Fitting a nanobody to a helix and a strand of a DUF211 protein

A valine sits on a helix of an archaeal DUF211 domain-containing protein, offering a small hydrophobic foothold right beside a negatively charged aspartate. That helix and a nearby strand were the target site for the nanobody designs described here.

Target sequence: MAKILKIVLDILKPSEKLSSSDLVSMLVDVKGTDIVDLKVDEVDKKVETVSVVIEGSDLDLQKIQDVIAKSGASLHSIDQIKAKGNQENV

Starting nanobody: QVQLQESGGGLVQAGGSLRLSCAASGSGFRIIKAGWYRQAPGKQRELVAHSTSYGITDYADSVKGRFTISRDNAKNTVYLQMNSLKPEDTAVYYCNAALLNSSYTARRYWGQGTQVTVSS

The two are predicted to dock like this:
Amino acid sequence: MAKILKIVLDILKPSEKLSSSDLVSMLVDVKGTDIVDLKVDEVDKKVETVSVVIEGSDLDLQKIQDVIAKSGASLHSIDQIKAKGNQENV
Amino acid sequence: QVQLQESGGGLVQAGGSLRLSCAASGSGFRIIKAGWYRQAPGKQRELVAHSTSYGITDYADSVKGRFTISRDNAKNTVYLQMNSLKPEDTAVYYCNAALLNSSYTARRYWGQGTQVTVSS
């Protein structure tokens, strides 16, 4: 019933096999997602650490996690979740 | 500031055709997902057609075979060809698109809507 509005993720992705543009494209396709903003924090020969901010009106955290796993990236941590409560149920 | 502007709506008789256009203003981005939605009075907005970043198209069952989504990436424009129109297709049609810039930001935008009215 609560709606998730913003998620901040720390993601480890392969440097060559998964471009940042492809990861952003896959994430913005998730229903309920309005904005995906990716920042590269660290670059290694094989992996990159990226910070990803996702915003929307009703984010699907489980689907977002599934997309990350399917892309070949690893979710290191969920650093922030912002949600709003449903106060209309009385 | 990016905006989506729909055009091509209007009044048409049943069995007729219309082509809707949705142009994204500005530069420095590319369309990576686009779709058309519609909302009739008293109803919720529903998906009509969309095209994914990989070029896969999908349609609502009620319009399959009659409507075709396409796009021209050079013009940053999305189209909806609507054939064999029925009174049930009467609605405000909205464009929705996700745009990706070179700084790895993808943002979803909505158009203002264009009225389509199909008379019997």

Every structure and change in binding was predicted by computer, and none was measured at the bench. Residues are numbered sequentially along each chain, without an antibody numbering scheme.

In the starting model, the valine, V28, met the nanobody's I32 in CDR1 and A98 and A106 in CDR3. CDR3 also ran along the target's strand from D34 to L38, pairing backbone to backbone. Each new design added two substitutions to the best design so far.

The I32V and T52N variant was predicted to bind more strongly than the start. In CDR1, the shorter V32 stayed against the target's S25 but let go of V28. In CDR2, N52 grazed the target's D29, where threonine had made no steady contact. The nanobody's K33 and R108 each lost a hydrogen bond to the target's backbone, so the contacts did not readily explain the gain. Both substitutions were kept.

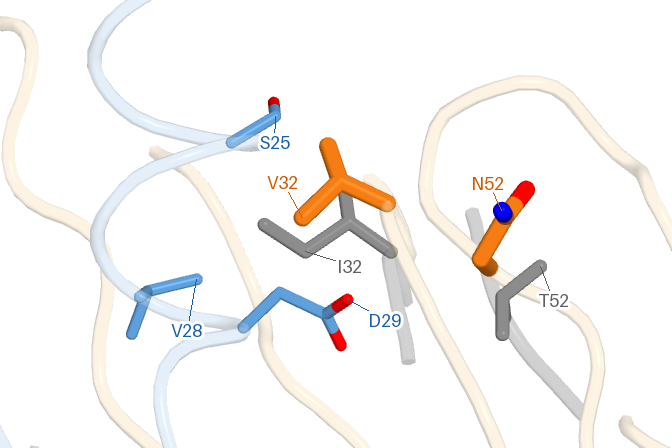
I32V and T52N near the target's S25, V28 and D29, with old side chains in gray, new ones in orange and target residues in blue. Dashes in these pictures mark polar contacts in a single prediction; a bond that most other predictions lack is treated as absent in the text.

When A106W and R108T were introduced, the predicted complex was far weaker, with no reliable placement for the nanobody. A106 had rested against the target's V28 while pairing with the backbone of V36, and R108 had hydrogen-bonded to the backbone of the target's T33. Tryptophan may have been too bulky for the first job, or threonine too short for the second. Neither was kept.

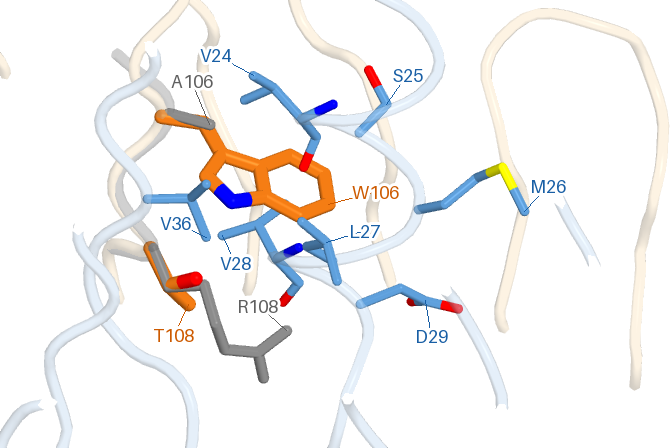
A106W and R108T laid onto the earlier design's pose, beside the target's V24 to D29 and V36.

The complex bearing V32F and R107T was also expected to be far looser, and was set aside. V32 had touched the target's S25 and R107 had lain against I35, but the new arrangement was too uncertain to read. Arginine's long stem can cover a hydrophobic side chain that threonine might not reach, although a ring crowding the helix could equally have been responsible.

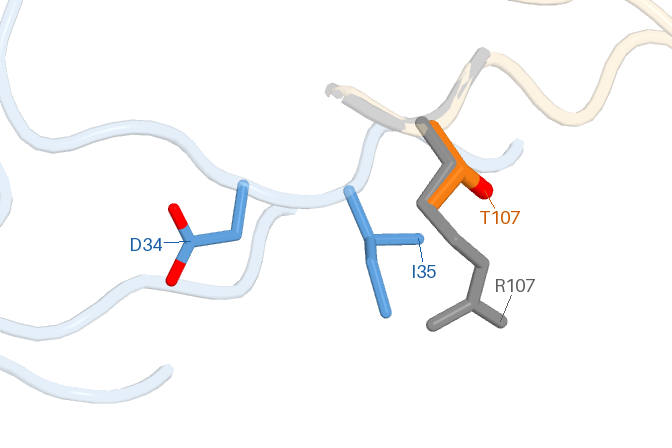
R107T beside the target's D34 and I35.

The R30I and R107F variant was a far weaker predicted binder and was dropped. The nanobody's R30 had only brushed the target's S21, which made the change opposite I35 the likelier cause. Phenylalanine usually suits an isoleucine neighbour, so hydrophobicity alone may not have been enough at position 107. Without a dependable model of the complex, that remained a guess.

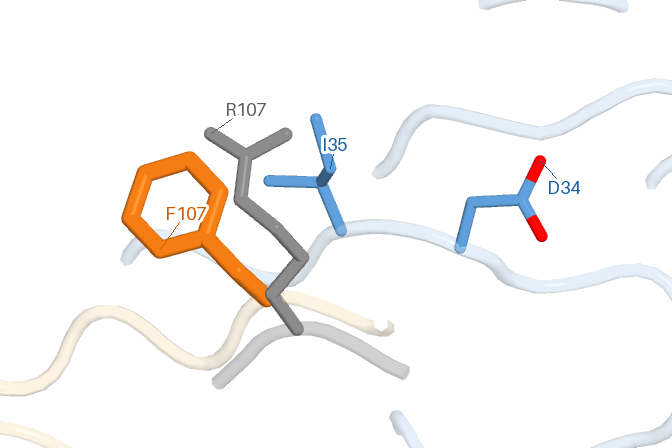
R107F beside the target's D34 and I35.

With S53N and T105V, predicted binding was about the same. V105 leaned on the target's D37 instead of hydrogen-bonding to it, and N53 skimmed D22 and S25 where serine had sat against S25. The nanobody's Y54 lost the target's M26, while R108 gained a salt bridge to D29 and a hydrogen bond to the V28 backbone. Gains and losses may have cancelled, and the best design so far stood.

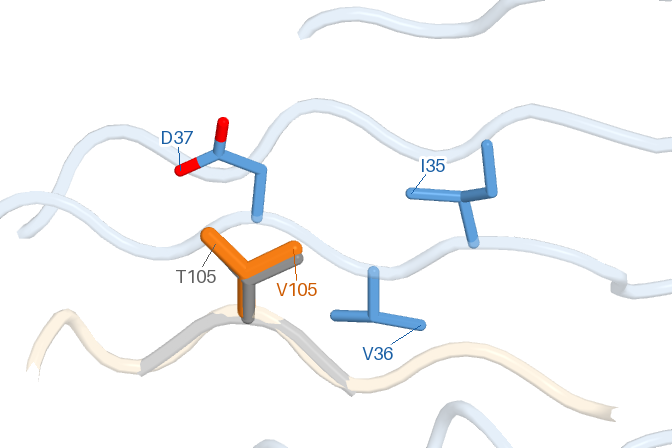
T105V beside the target's I35, V36 and D37.

The complex carrying Y104F and A106R was predicted to be far looser, and neither substitution was retained. Y104 had nestled against the target's S20 and L38, and A106 against V28, but the variant found no convincing fit. Phenylalanine removes only a hydroxyl, whereas arginine puts a long, charged chain in place of a methyl group, making position 106 the more plausible source of trouble.

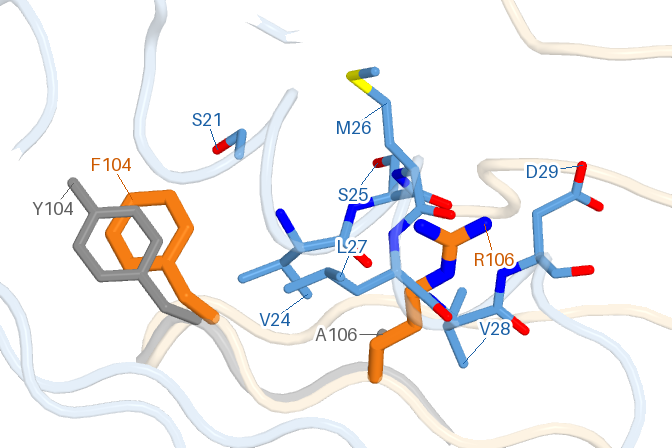
A106R and Y104F laid onto the earlier design's pose, near the target's S21 and V24 to D29.

The N52F and Y104L variant was computed to bind far more weakly and was discarded. Its position on the target was unresolved. Leucine may have fitted the target's S20 and L38 less well than a flat ring, or phenylalanine may have been too large and oily where N52 had grazed the target's charged D29.

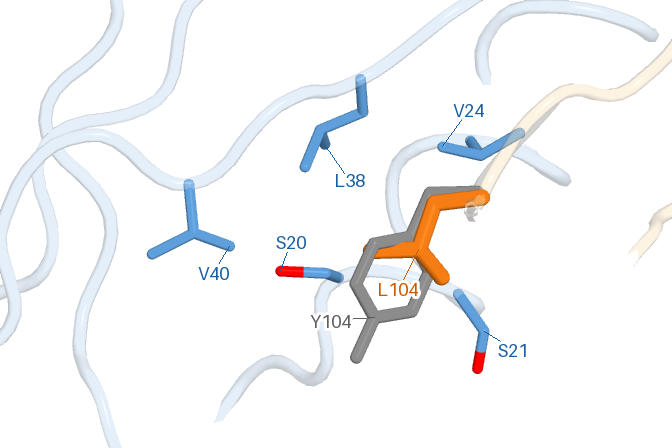
Y104L among the target's S20, S21, V24, L38 and V40.

When S53Y and A98K were introduced, the predicted complex was far weaker, with no trustworthy geometry. Both replaced small residues that lay against the target's helix, S53 at S25 and A98 at V28. Either larger side chain could have crowded it, and lysine would also have brought a charge up to the valine. Both were left behind.

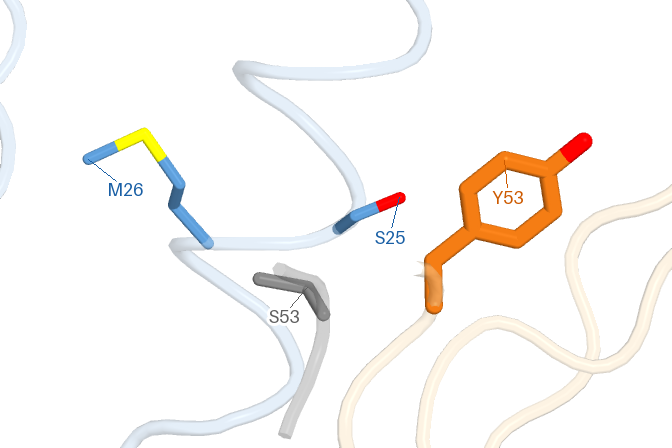
S53Y laid onto the earlier design's pose, beside the target's S25 and M26.

The complex bearing K33A and Y104F was predicted to be far tighter, making this the best design so far. The nanobody's A33 still touched the target's D29, and F104 preserved tyrosine's contacts with S20 and L38, including the backbone pairing. R108 gained a salt bridge to D29 and a hydrogen bond to the V28 backbone. Removing the lysine may have freed D29 for the arginine, but those bonds had also appeared with S53N and T105V without a net gain, so the credit could not be assigned. The result did strengthen the earlier suspicion of A106R.

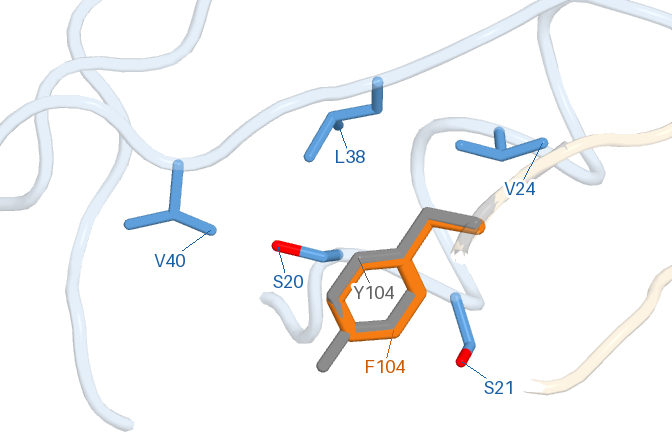
Y104F among the target's S20, S21, V24, L38 and V40.

The A106S and R107N variant, set against this new design, was a far weaker predicted binder and was not kept. S106 still met the target's V28 and paired with V36, and N107 still lay on I35, so the contacts did not explain the loss. Perhaps small polar groups were costly to bury against those hydrophobic side chains.

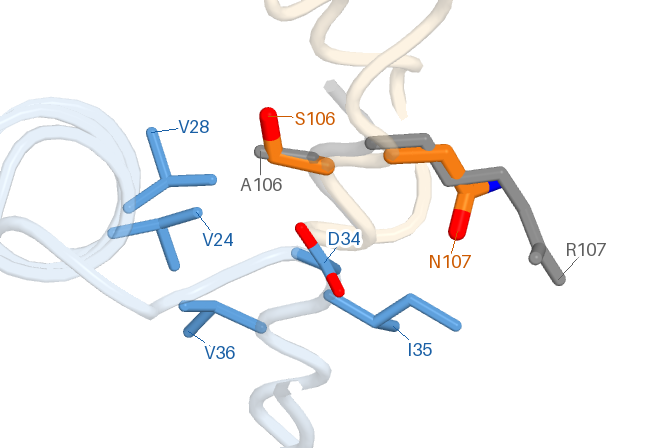
A106S and R107N near the target's V24, V28, D34, I35 and V36.

When S53D and F104M were introduced, predicted binding hardly changed, and neither was adopted. M104 kept the ring's contacts with the target's S20 and L38 and added S21, suggesting that an aromatic side chain was not essential. D53 lost touch with the target's S25, while the nanobody's N52 and Y54 gained hydrogen bonds to D29 and D22, respectively, possibly in compensation.

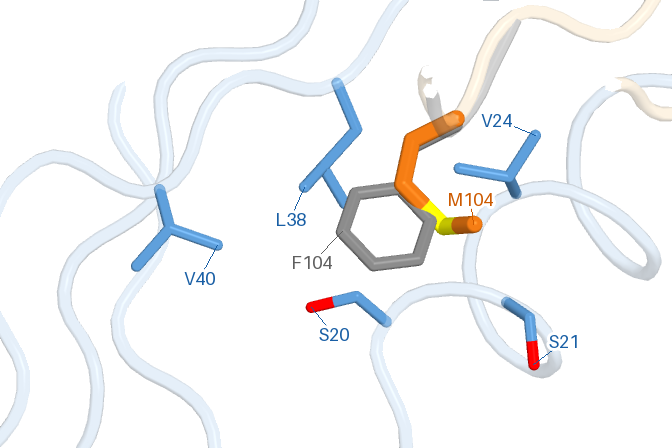
F104M among the target's S20, S21, V24, L38 and V40.

The complex with S53P and R108K was expected to be tighter, and both substitutions were carried forward. Where serine had met only the target's S25, P53 spread across S25, M26 and D29. K108 gave up arginine's salt bridge but hydrogen-bonded to the target's backbone at V30 as well as V28 and T33. Backbone carbonyls exposed at the end of a helix suit lysine's compact, charged tip, and proline can stiffen a loop, so either substitution may have helped.

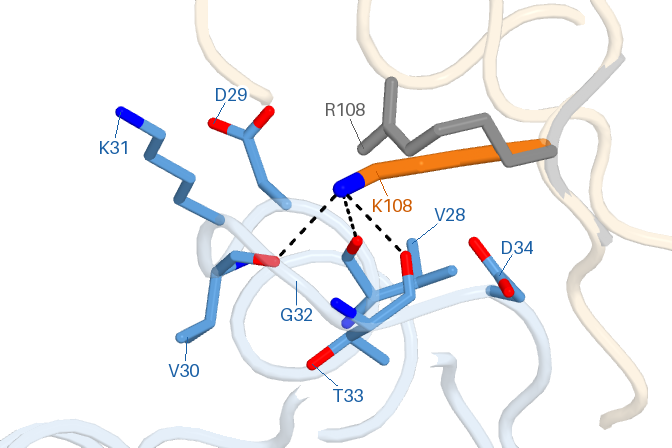
R108K beside the target's V28 to D34.

The Y54W and L100F variant was predicted to bind more weakly and was passed over. The larger side chains found the same target partners as before, M26 for W54 and S21 and V24 for F100. The nanobody's R30 gained a hydrogen bond to S21, but F104 slipped off that serine and T105 sat less closely against the target's D37. Extra bulk may have nudged CDR3 aside.

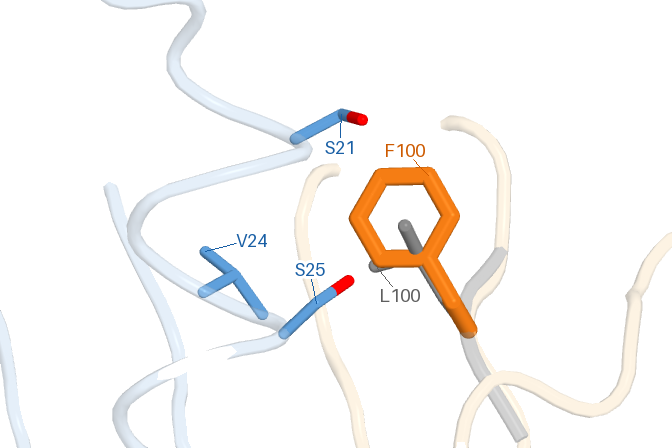
L100F beside the target's S21, V24 and S25.

With S103R and A106F, the computed complex was far weaker and its arrangement uncertain, so the design went no further. S103 had made only glancing contact with the target's L38, whereas A106 sat directly against V28. As with tryptophan and arginine, a shortage of room at position 106 seemed the simplest explanation.

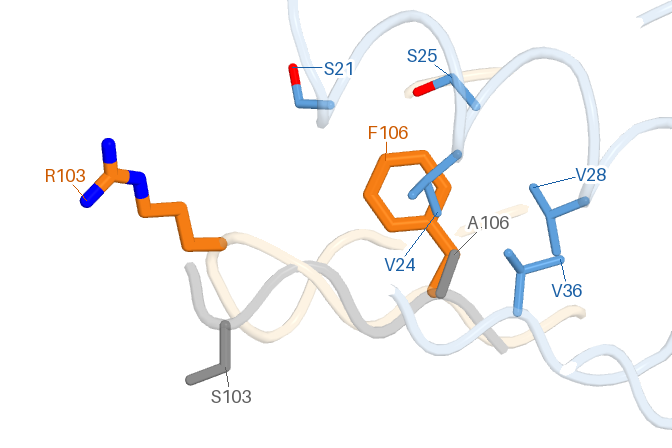
A106F and S103R near the target's S21, V24, S25, V28 and V36.

The complex bearing Y54E and K108R was predicted to be about as tight as that of the best design so far, which stayed in place. E54 lost tyrosine's contact with the target's M26. R108 lost the hydrogen bond to the target's V30 but held those to V28, T33 and D34. Either basic residue thus seemed workable, hinting that proline had contributed to the earlier gain.

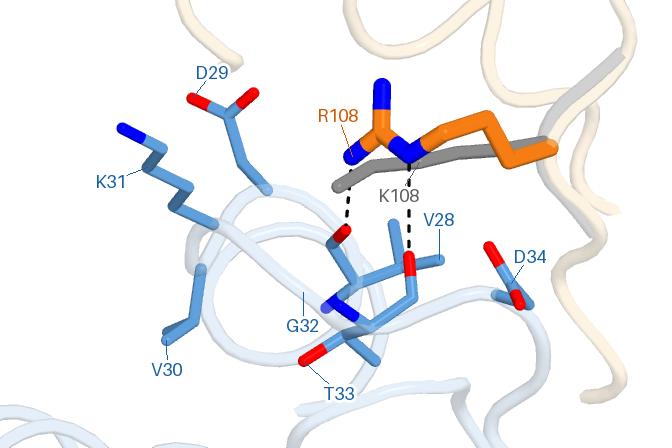
K108R beside the target's V28 to D34.

The T105D and K108I variant was a far weaker predicted binder, could not be placed reliably, and was dropped. T105 had hydrogen-bonded to the target's D37, where an aspartate would set like charges together. Isoleucine, meanwhile, had no way to reproduce lysine's side-chain hydrogen bonds to the target's V28, V30 and T33. Either change could have accounted for the loss.

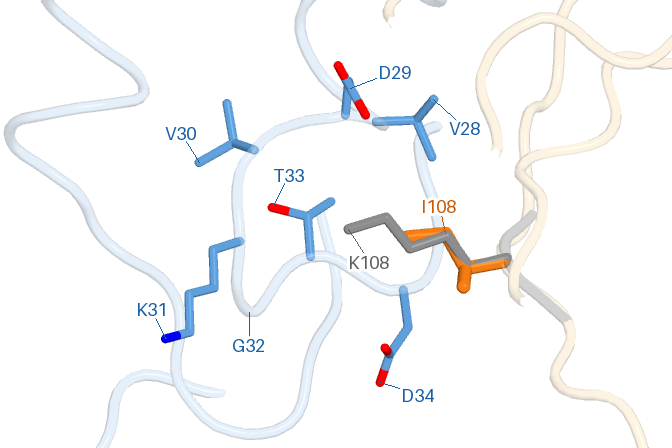
K108I laid onto the earlier design's pose, beside the target's V28 to D34.

When N52L and K108R were introduced, the modelled complex was far weaker, and the pair was rejected. L52 grazed the target's D29 much as asparagine had, and R108 formed a salt bridge to it. However, P53 came away from the target's S25 and D29, and Y54 traded M26 for a hydrogen bond to D22. Since K108R had been tolerated alongside Y54E, leucine was the likelier cause, perhaps by shifting CDR2 on the helix.

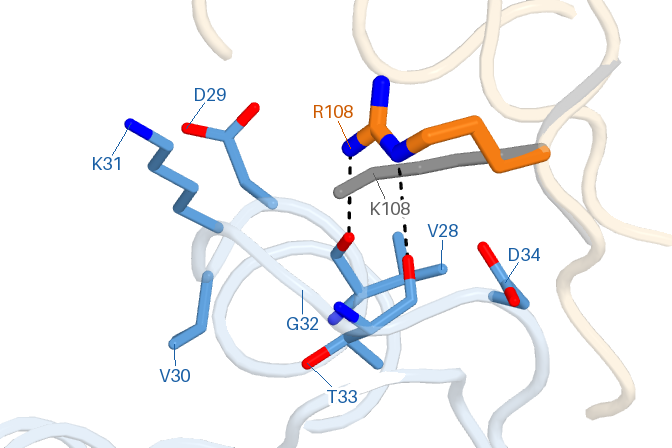
K108R with the target's V28 to D34, including D29.

The complex carrying F29L and Y54G was expected to be about as tight as before, so the best design so far was unchanged. Neither phenylalanine nor leucine at nanobody position 29 made steady contact with the target. G54 gave up the target's M26, and F104 and T105 eased away from S21 and D37. As with Y54E, the M26 contact appeared dispensable.

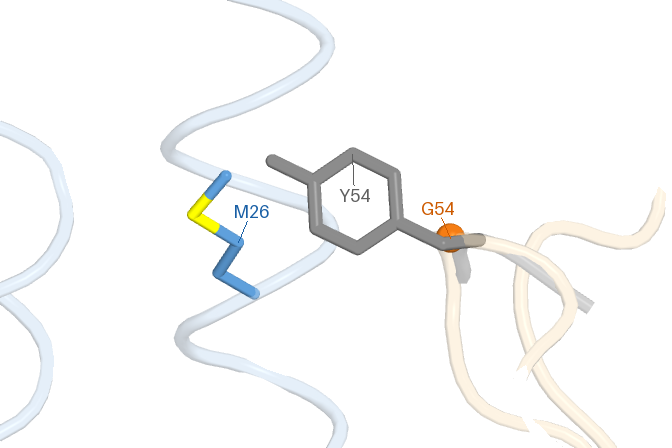
Y54G beside the target's M26.

The best design overall combined I32V, K33A, T52N, S53P, Y104F and R108K. It was predicted to bind far more strongly than the start, with a confidently modelled interface.

Final nanobody: QVQLQESGGGLVQAGGSLRLSCAASGSGFRIVAAGWYRQAPGKQRELVAHSNPYGITDYADSVKGRFTISRDNAKNTVYLQMNSLKPEDTAVYYCNAALLNSSFTARKYWGQGTQVTVSS

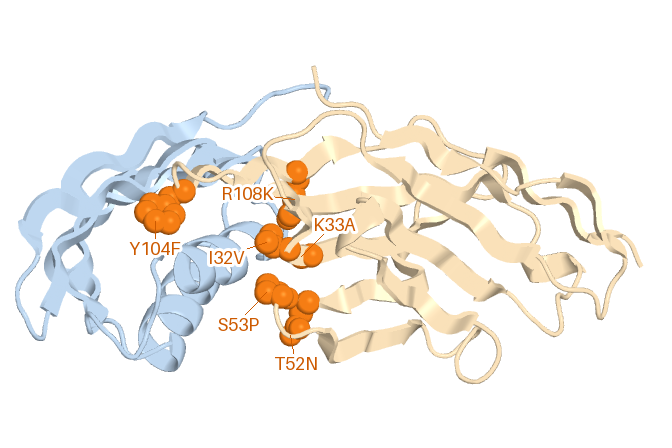
The whole final complex, with the target in pale blue, the nanobody in pale orange and side chains that differ from the start as orange spheres.

For this target, the predictions favored a CDR3 whose backbone at positions 104, 106 and 108 paired with the target's L38, V36 and D34. Along that stretch they favored phenylalanine or methionine at 104, an uncharged threonine or valine at 105 opposite D37, alanine at 106 against V28, and arginine at 107 over I35. Position 108 suited lysine or arginine, reaching the target's backbone where the helix ended. Against the helix itself, they favored compact nanobody side chains, V32, A33, P53, A98 and L100, with polar H50 and N52 near the target's D29. Position 54 was more forgiving.

Because substitutions came in pairs, the warnings rested on inference. Predicted binding fell in designs with bulk at 98 or 106, a large hydrophobic residue at 52, any tested replacement at 107, an acid facing the target's D37, or no positive charge at 108. Above all, the predictions favored keeping side chains small around the target's V28, which probably left CDR3 room to lie along the strand.